# Designing a minibinder for a Caulobacter GreA/GreB domain protein

Our target was a transcription elongation factor GreA/GreB C-terminal domain-containing protein from an unclassified Caulobacter.

Target sequence, possibly one domain of the protein: MTERPPLHLAEADFDALSVLVGDHPSTDAPGPALLAEELARAKVVAEADLPVGAVRLGSEVAYFDSRSKMIRRVVLVPPAEADLTARRVSVLTPVGAALIGLSAGDAFCDDSGRELRVIEVVAPGALV

Starting minibinder: PREAILFFLKLLVKVKEAKSKEEAEKLKAEGQKAYKEITKKIESKTLEGLYNWFIKEAEKRLNA

Computed backbone of the complex, before any changes:
């Protein structure tokens, strides 16, 4: 609908996310389609040029979900590492795909009017 | 390889948003021509997956 600013992805993240999308092609699932759209508009940058606080593969994200009116915390992971009991959410889910590339204060709004607003981002490596 | 992947990601988005069968046909033809040229130089499983997805989406619009 309204165009959003280009999201920034590190080269390694673009490459990894592209492999995931290519391996899990969507027929009608909304997550892979959204991620493909985001990759299509991404600005790929060197690791050093990636904005601090951008949501990446491996980030822990606190976000407000307007549908549930709740704040949720998730870690964004590849689908093979997904584990909802540990709040590890695949980037190929609608929520995971929507959060990639946002920063604190940014929001994703879908066609139904649901808003996912990022509150806090913890960079990858906090999981070690 | 990244440029080719990006090219087909953009085609996939365009064909999903195609507003007519004529537009979808043009996009399909463009993608088929580009893929033929690209695969002369590059072999990529990721690119093949994206291409096949693009073709399926184009055909979905043509058969709607």
């Amino acid at each position: 609908m309204t165009e959003r600013p280009p999201l920034h992805l590190a080269e390694a993240d673009f490459d990894a996310l592209s492999v995931l999308v290519g391996d899990h092609p969507s027929t009608d699932a909304p997550g892979p389609a959204l991620l493909a759209e985001e990759l299509a508009r991404a600005k790929v940058v060197a690791e050093a040029d990636l904005p601090v606080g951008a949501v990446r593969l491996g980030s822990e994200v606190a976000y407000f979900d307007s549908r549930s009116k709740m704040i949720r915390r998730v870690v964004l992971v590849p689908p093979a590492e997904a584990d909802l009991t540990a709040r590890r959410v695949s980037v190929l889910t609608p929520v995971g795909a929507a959060l990639i590339g946002l920063s604190a204060g940014d929001a994703f709004c879908d066609d139904s009017g649901r808003e996912l607003r990022v509150i806090e981002v913890v960079a990858p490596g906090a999981l070690v | 390889p990244r440029e080719a992947i990006l090219f087909f990601l953009k085609l996939l988005v365009k064909v999903k948003e195609a507003k007519s069968k004529e537009e979808a046909e043009k996009l399909k033809a463009e993608g088929q021509k580009a893929y033929k040229e690209i695969t002369k130089k590059i072999e990529s499983k990721t690119l093949e997956g994206l291409y096949n997805w693009f073709i399926k989406e184009a055909e979905k619009r043509l058969n709607a």

All the structures and binding effects you will see were computed, not measured.

## 1. L6I and L9M

Binding-wise, the L6I/L9M variant was predicted to be impaired relative to its parent, meaning the best design so far. In the binder's first helix, Leu6 lay against target Phe14 and Ala40, while Ile6 touched only Phe14. Met9 kept Leu9's contacts with Leu39 and Ala40 but traded Phe14 and Ala36 for Ser18. Both remained hydrophobic, so shape was the likely problem. We kept the starting design.

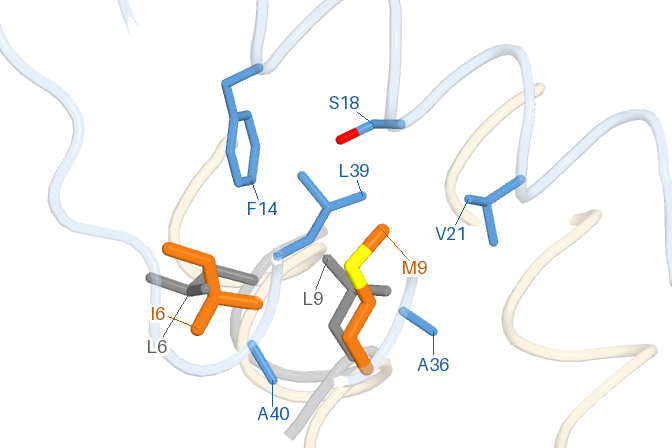
L9M and L6I near target Phe14, Ala36, Leu39 and Ala40, with old side chains gray, new ones orange and target residues blue. Only one of the repeated predictions is pictured each time, with dashes for its possible hydrogen bonds; the text follows the consensus of the predictions, so the two can differ.

## 2. I5L and K10W

Next came I5L with K10W, and this binder was predicted to bind far more weakly than the parent. Binder Ile5 had rested on target Phe14, and Lys10 had grazed Ala40. The variant could not be placed reliably, leaving no new contacts to read. A bulky tryptophan may have crowded the site, but either substitution could have been responsible. Both were dropped.

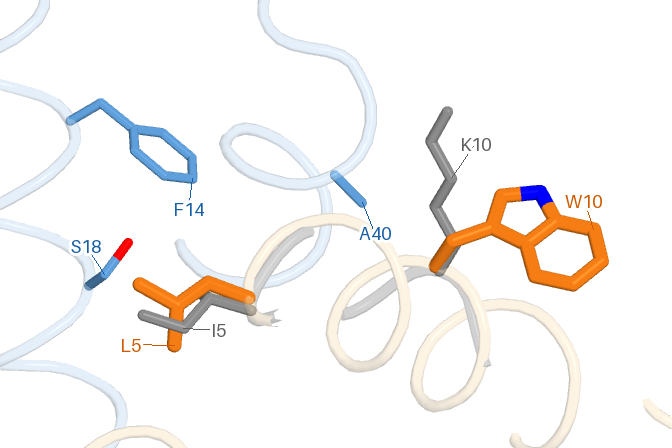
I5L and K10W beside target Phe14, Ser18 and Ala40.

## 3. G49L and E57K

In the G49L/E57K variant, modelled recognition of the target was poorer than in the parent. In the binder's third helix, Leu49 settled on target Gly22, which glycine had only skimmed. Lys57 lost the glutamate's faint contact with target Ser26 and Thr27. Binder Lys16 gained a salt bridge to Glu37, but Trp53 came away from the target loop at Pro25 and Ser26, perhaps the greater loss. The parent stayed.

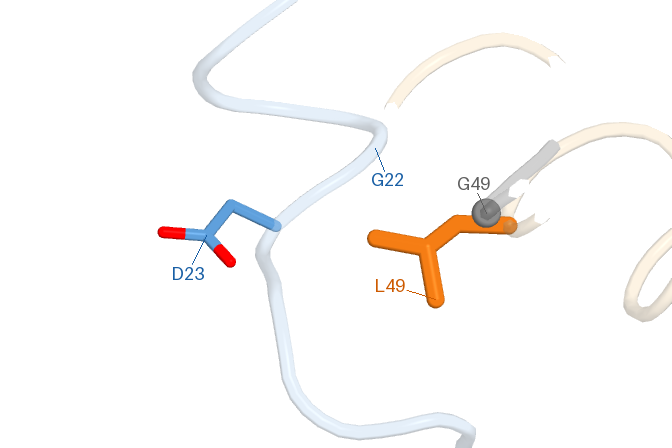
G49L next to target Gly22 and Asp23.

## 4. L6Q and G49N

With L6Q and G49N, predicted binding improved. Look at binder Gln6: it preserved leucine's packing on target Phe14 and Ala40 and added hydrogen bonds to the backbone of Leu39, Ala40 and Ala42. Asn49 both touched Gly22 and bonded to its backbone, although binder Leu50 eased away from that glycine. Amides are natural partners for exposed backbone, which plausibly explained the gain, though we could not divide the credit. This became the parent.

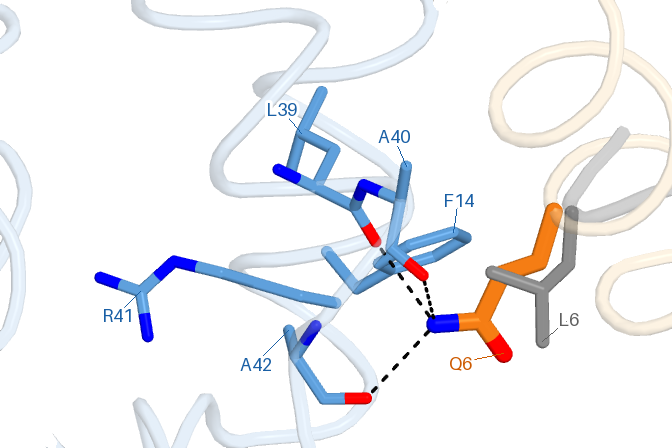
L6Q with target Phe14, Leu39, Ala40, Arg41 and Ala42.

## 5. E25L and E43S

A binder carrying E25L and E43S was expected to bind about as strongly as the parent. Binder position 25, in the second helix, and position 43, in a loop, had no lasting target contact before or after. Neither substitution was kept.

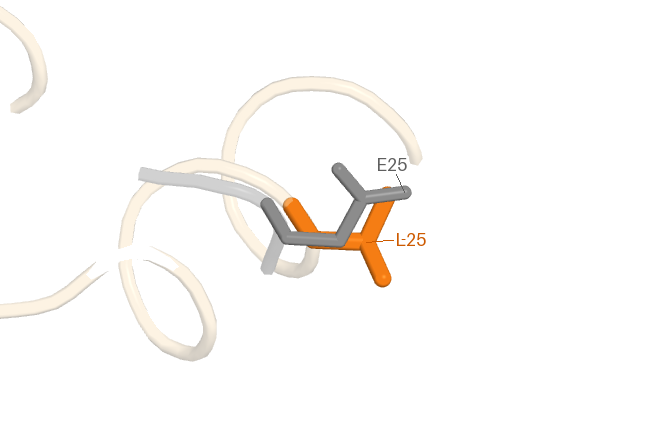
E25L, with no target residue close enough to draw.

## 6. I5V, L9K and E57R

In the I5V/L9K/E57R variant, predicted recognition was far poorer, and no dependable complex emerged. Binder Leu9 had nestled among target Phe14, Ala36, Leu39 and Ala40, where burying a charged lysine would probably be costly. But valine also shortened the side chain facing Phe14, and arginine reversed the charge beside target Thr27, so blame remained uncertain. We kept the parent.

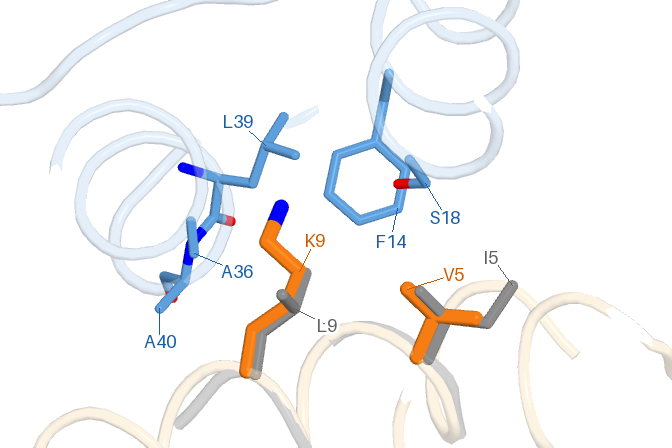
L9K and I5V near target Phe14, Ala36, Leu39 and Ala40, with the variant laid onto the earlier design's pose.

## 7. R2L and L9Q

For R2L with L9Q, computed binding was severely impaired, and the binder docked differently. Its Arg2 had formed a salt bridge with target Asp15 and touched Glu11, Phe14 and Val44; Leu2 met only Val44 and Val45. Gln9 kept Phe14 but exchanged the rest of leucine's packing for backbone hydrogen bonds to Leu39 and Ala42. Those bonds apparently could not replace a charge pair and a hydrophobic anchor. The variant was discarded.

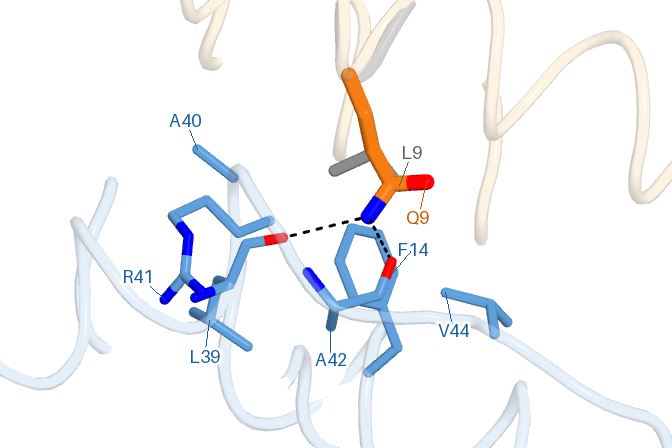
L9Q near target Phe14, Leu39 and Ala42, with the old binder laid onto the new pose.

## 8. E17N, S20T and L50I

Then came E17N, S20T and L50I, a binder predicted to hold about as well as the parent. Its positions 17 and 20 stayed clear of the target. Leu50 had brushed target Val21 and Gly22, and Ile50 brushed Ser18 and Gly22, one light touch for another. The parent remained.

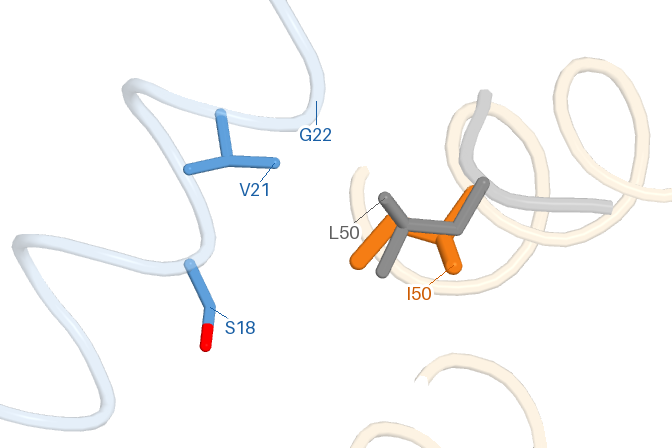
L50I near target Ser18, Val21 and Gly22.

## 9. Q6K and E57M

In the Q6K/E57M variant, modelled recognition was poorer than in the parent. Binder Lys6 retained the backbone hydrogen bond to target Ala42 but lost those to Leu39 and Ala40, along with the packing on Phe14 and Ala40. Met57 lay against target Thr27 as glutamate had. That pointed toward position 6 without isolating it. Neither was carried forward.

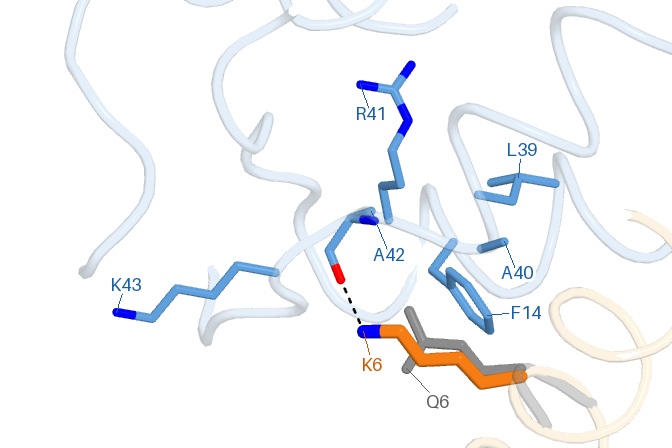
Q6K near target Phe14, Leu39, Ala40 and Ala42.

## 10. I5L, N49F and W53N

Binding-wise, the I5L/N49F/W53N variant was predicted to be badly impaired. Binder Trp53 had spread across target Val21, Pro25, Ser26, Pro32 and Ala36, whereas the small Asn53 just grazed His24 and Thr27. Phe49 touched Gly22 and Asp23 but lost the backbone hydrogen bond, and Leu5 still met Phe14.

Binder Lys16 gained contact with Thr27 and a salt bridge to Asp28, and Leu50 returned to Gly22. Presumably none of this made up for the missing indole ring. We kept the parent.

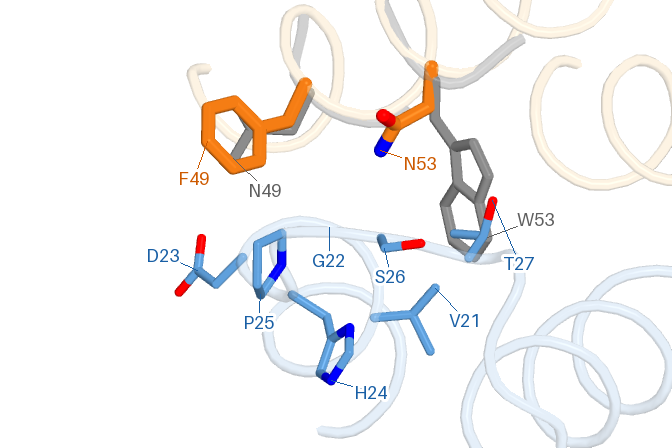
W53N and N49F along the target stretch from Val21 to Thr27.

## 11. L12I and L50G

With L12I and L50G, the binder was expected to bind more weakly. Its Leu12 had skimmed target Ala36, and Leu50 had skimmed Val21 and Gly22. Both touches vanished, and binder Leu9 lost Ala36 too. Perhaps these leucines supported their neighbours, and glycine can also loosen a helix. Both leucines stayed.

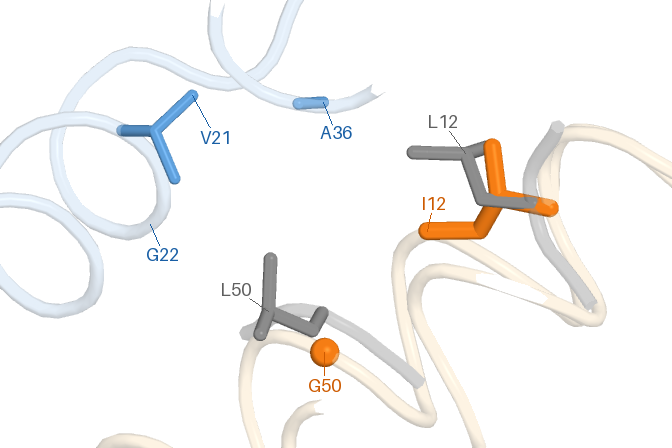
L50G and L12I near target Val21, Gly22 and Ala36.

## 12. P1S, E22A and L50I

In the P1S/E22A/L50I variant, predicted recognition improved, and it became the parent. Why? The contacts offered little explanation. Binder positions 1 and 22 stayed off the target, and Ile50 only brushed Ser18 and Gly22, as in variant 8, which had made little difference. Binder Arg2 gained packing on target Asp15 and lost it on Val44.

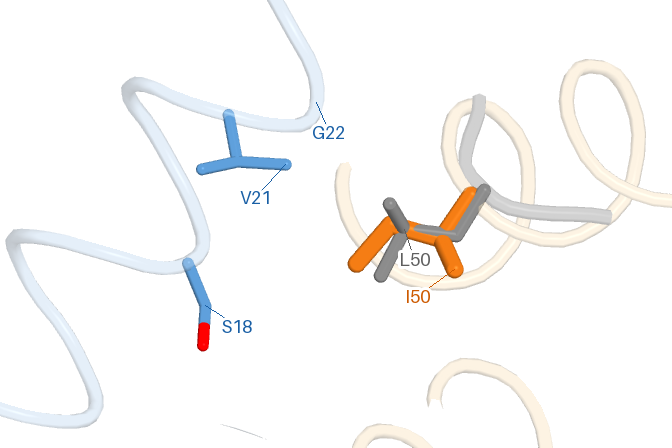
L50I with target Ser18, Val21 and Gly22.

## 13. K16M and A24V

For K16M with A24V, computed binding improved. Binder Lys16 had only skirted target Thr27 and Ala33, while Met16 sat against Thr27. Binder Trp53 now reached that threonine too, and Glu57 hydrogen-bonded to it. A flexible, uncharged side chain may have helped the binder close around this loop. Val24, in the second helix, made no steady contact, though an indirect contribution was possible. Both substitutions entered the parent.

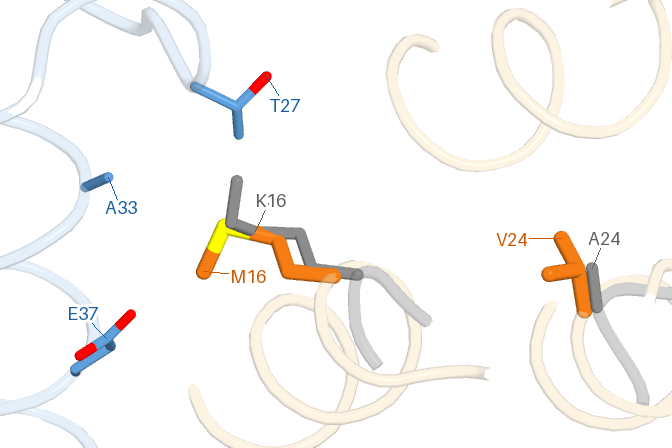
K16M and A24V, shown with target Thr27, Ala33 and Glu37.

## 14. K10Q and E17R

The K10Q/E17R binder was predicted to bind about as strongly as the parent. Its Gln10 kept lysine's packing on target Ala40 and added a backbone hydrogen bond there. Arg17 came lightly against target Glu37, which glutamate had not reached, and binder Arg2 regained Val44. So extra contacts brought no clear advantage, and the parent stood.

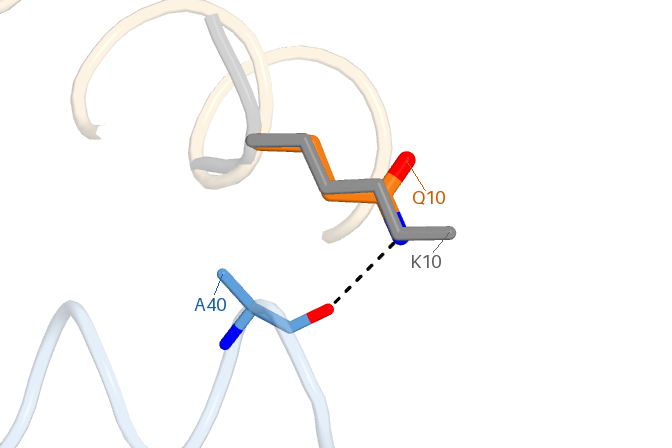
K10Q beside target Ala40.

## 15. L9G and I50T

In the L9G/I50T variant, modelled recognition was far poorer, with no trustworthy placement on the target. Glycine removed the binder side chain that had covered target Ala36, Leu39 and Ala40, and may have weakened the first helix. That seemed likelier to matter than putting a polar threonine at the marginal contact with target Ser18 and Gly22. We dropped both.

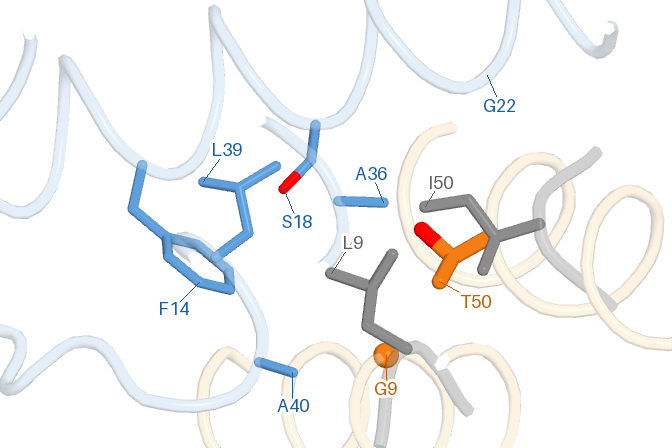
L9G and I50T with target Ser18, Gly22, Ala36, Leu39 and Ala40.

## 16. Q6I and E57V

With Q6I and E57V, predicted binding was impaired. Binder Ile6 kept only target Phe14, losing Ala40 and all of glutamine's backbone hydrogen bonds. Val57 touched Thr27 but could not hydrogen-bond to it, and binder Trp53 slipped off that residue. Binder Met16 gained Ala33, while Glu17 approached the like-charged target Glu37. The lost polar bonds offered a plausible explanation. The parent stayed.

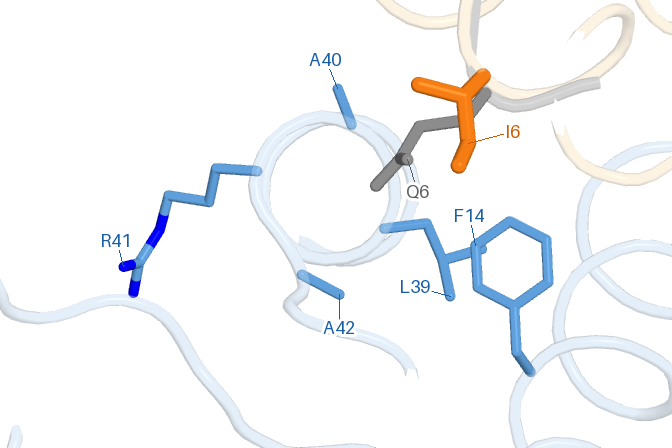
Q6I near target Phe14, Leu39, Ala40 and Ala42.

## 17. R2Q and I5F

A binder with R2Q and I5F was expected to bind more weakly than the parent. Its Gln2 replaced the salt bridge to target Asp15 with a hydrogen bond and lost Glu11. Phe5 kept Phe14 and reached Ser18. Giving up a positive charge beside two acidic residues may have been the cost, though the larger ring could also have fitted poorly. Neither was kept.

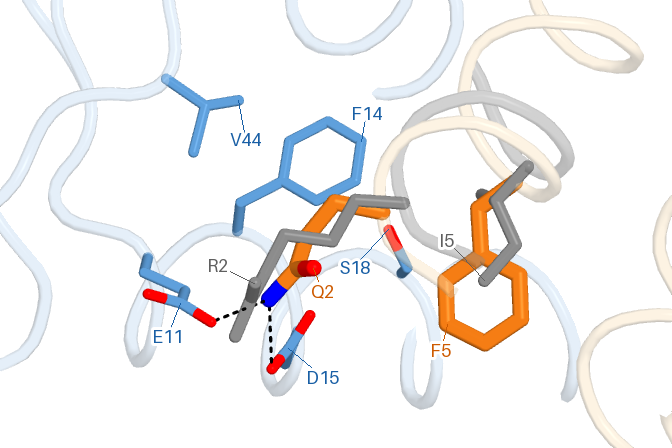
R2Q and I5F near target Glu11, Phe14, Asp15 and Ser18.

## 18. R2E, Q6V and L9I

In the R2E/Q6V/L9I variant, predicted recognition was far poorer, and the binder's position was unresolved. Binder Glu2 would have brought negative charge toward target Glu11 and Asp15. Val6 could not supply glutamine's hydrogen bonds, and Ile9 changed the shape facing Ala36, Leu39 and Ala40. Any of these could have contributed, and we kept the parent.

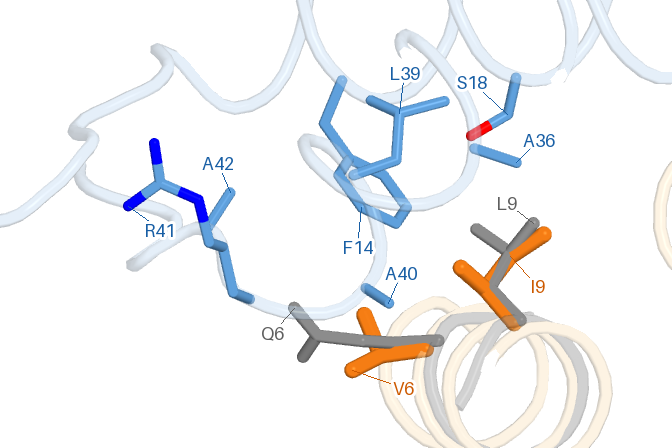
L9I and Q6V near target Phe14, Ala36, Leu39 and Ala40, with the variant laid onto the earlier design's pose.

## What this target wants from a binder

The best design was variant 13, carrying P1S, L6Q, K16M, E22A, A24V, G49N and L50I. It had a confidently modelled interface and was predicted to bind far better than the start.

Final sequence: SREAIQFFLKLLVKVMEAKSKAEVEKLKAEGQKAYKEITKKIESKTLENIYNWFIKEAEKRLNA

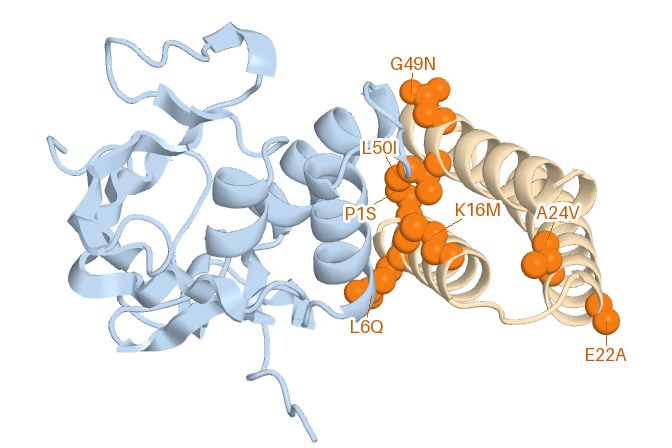
The final complex, with the target pale blue, the binder pale orange and side chains that differ from the start as orange spheres.

Because substitutions came in groups, these lessons are inferences. In the binder's first helix, the predictions favored a positive Arg2 against target Asp15, Ile5 on Phe14, and the Gln6 amide bonding to the backbone of Leu39, Ala40 and Ala42. They favored leucine at position 9, against Ala36, Leu39 and Ala40: every variant that replaced it fared worse. Binder Lys10 and Val13 extended this face to target Ala40 and Glu37.

Around the target's Thr27 loop, the predictions favored the broad ring of binder Trp53, an uncharged Met16 and a hydrogen-bonding Glu57, with Lys60 paired to target Asp28. A small polar Asn49 suited target Gly22, while binder Thr46 rested on Ser18.

The modelled results argued against removing the positive charge at binder position 2, losing the amide at 6, putting polar residues at 9, shrinking 53, or introducing glycine into the contact helices. Above all, they favored adding contacts while keeping those anchors in place.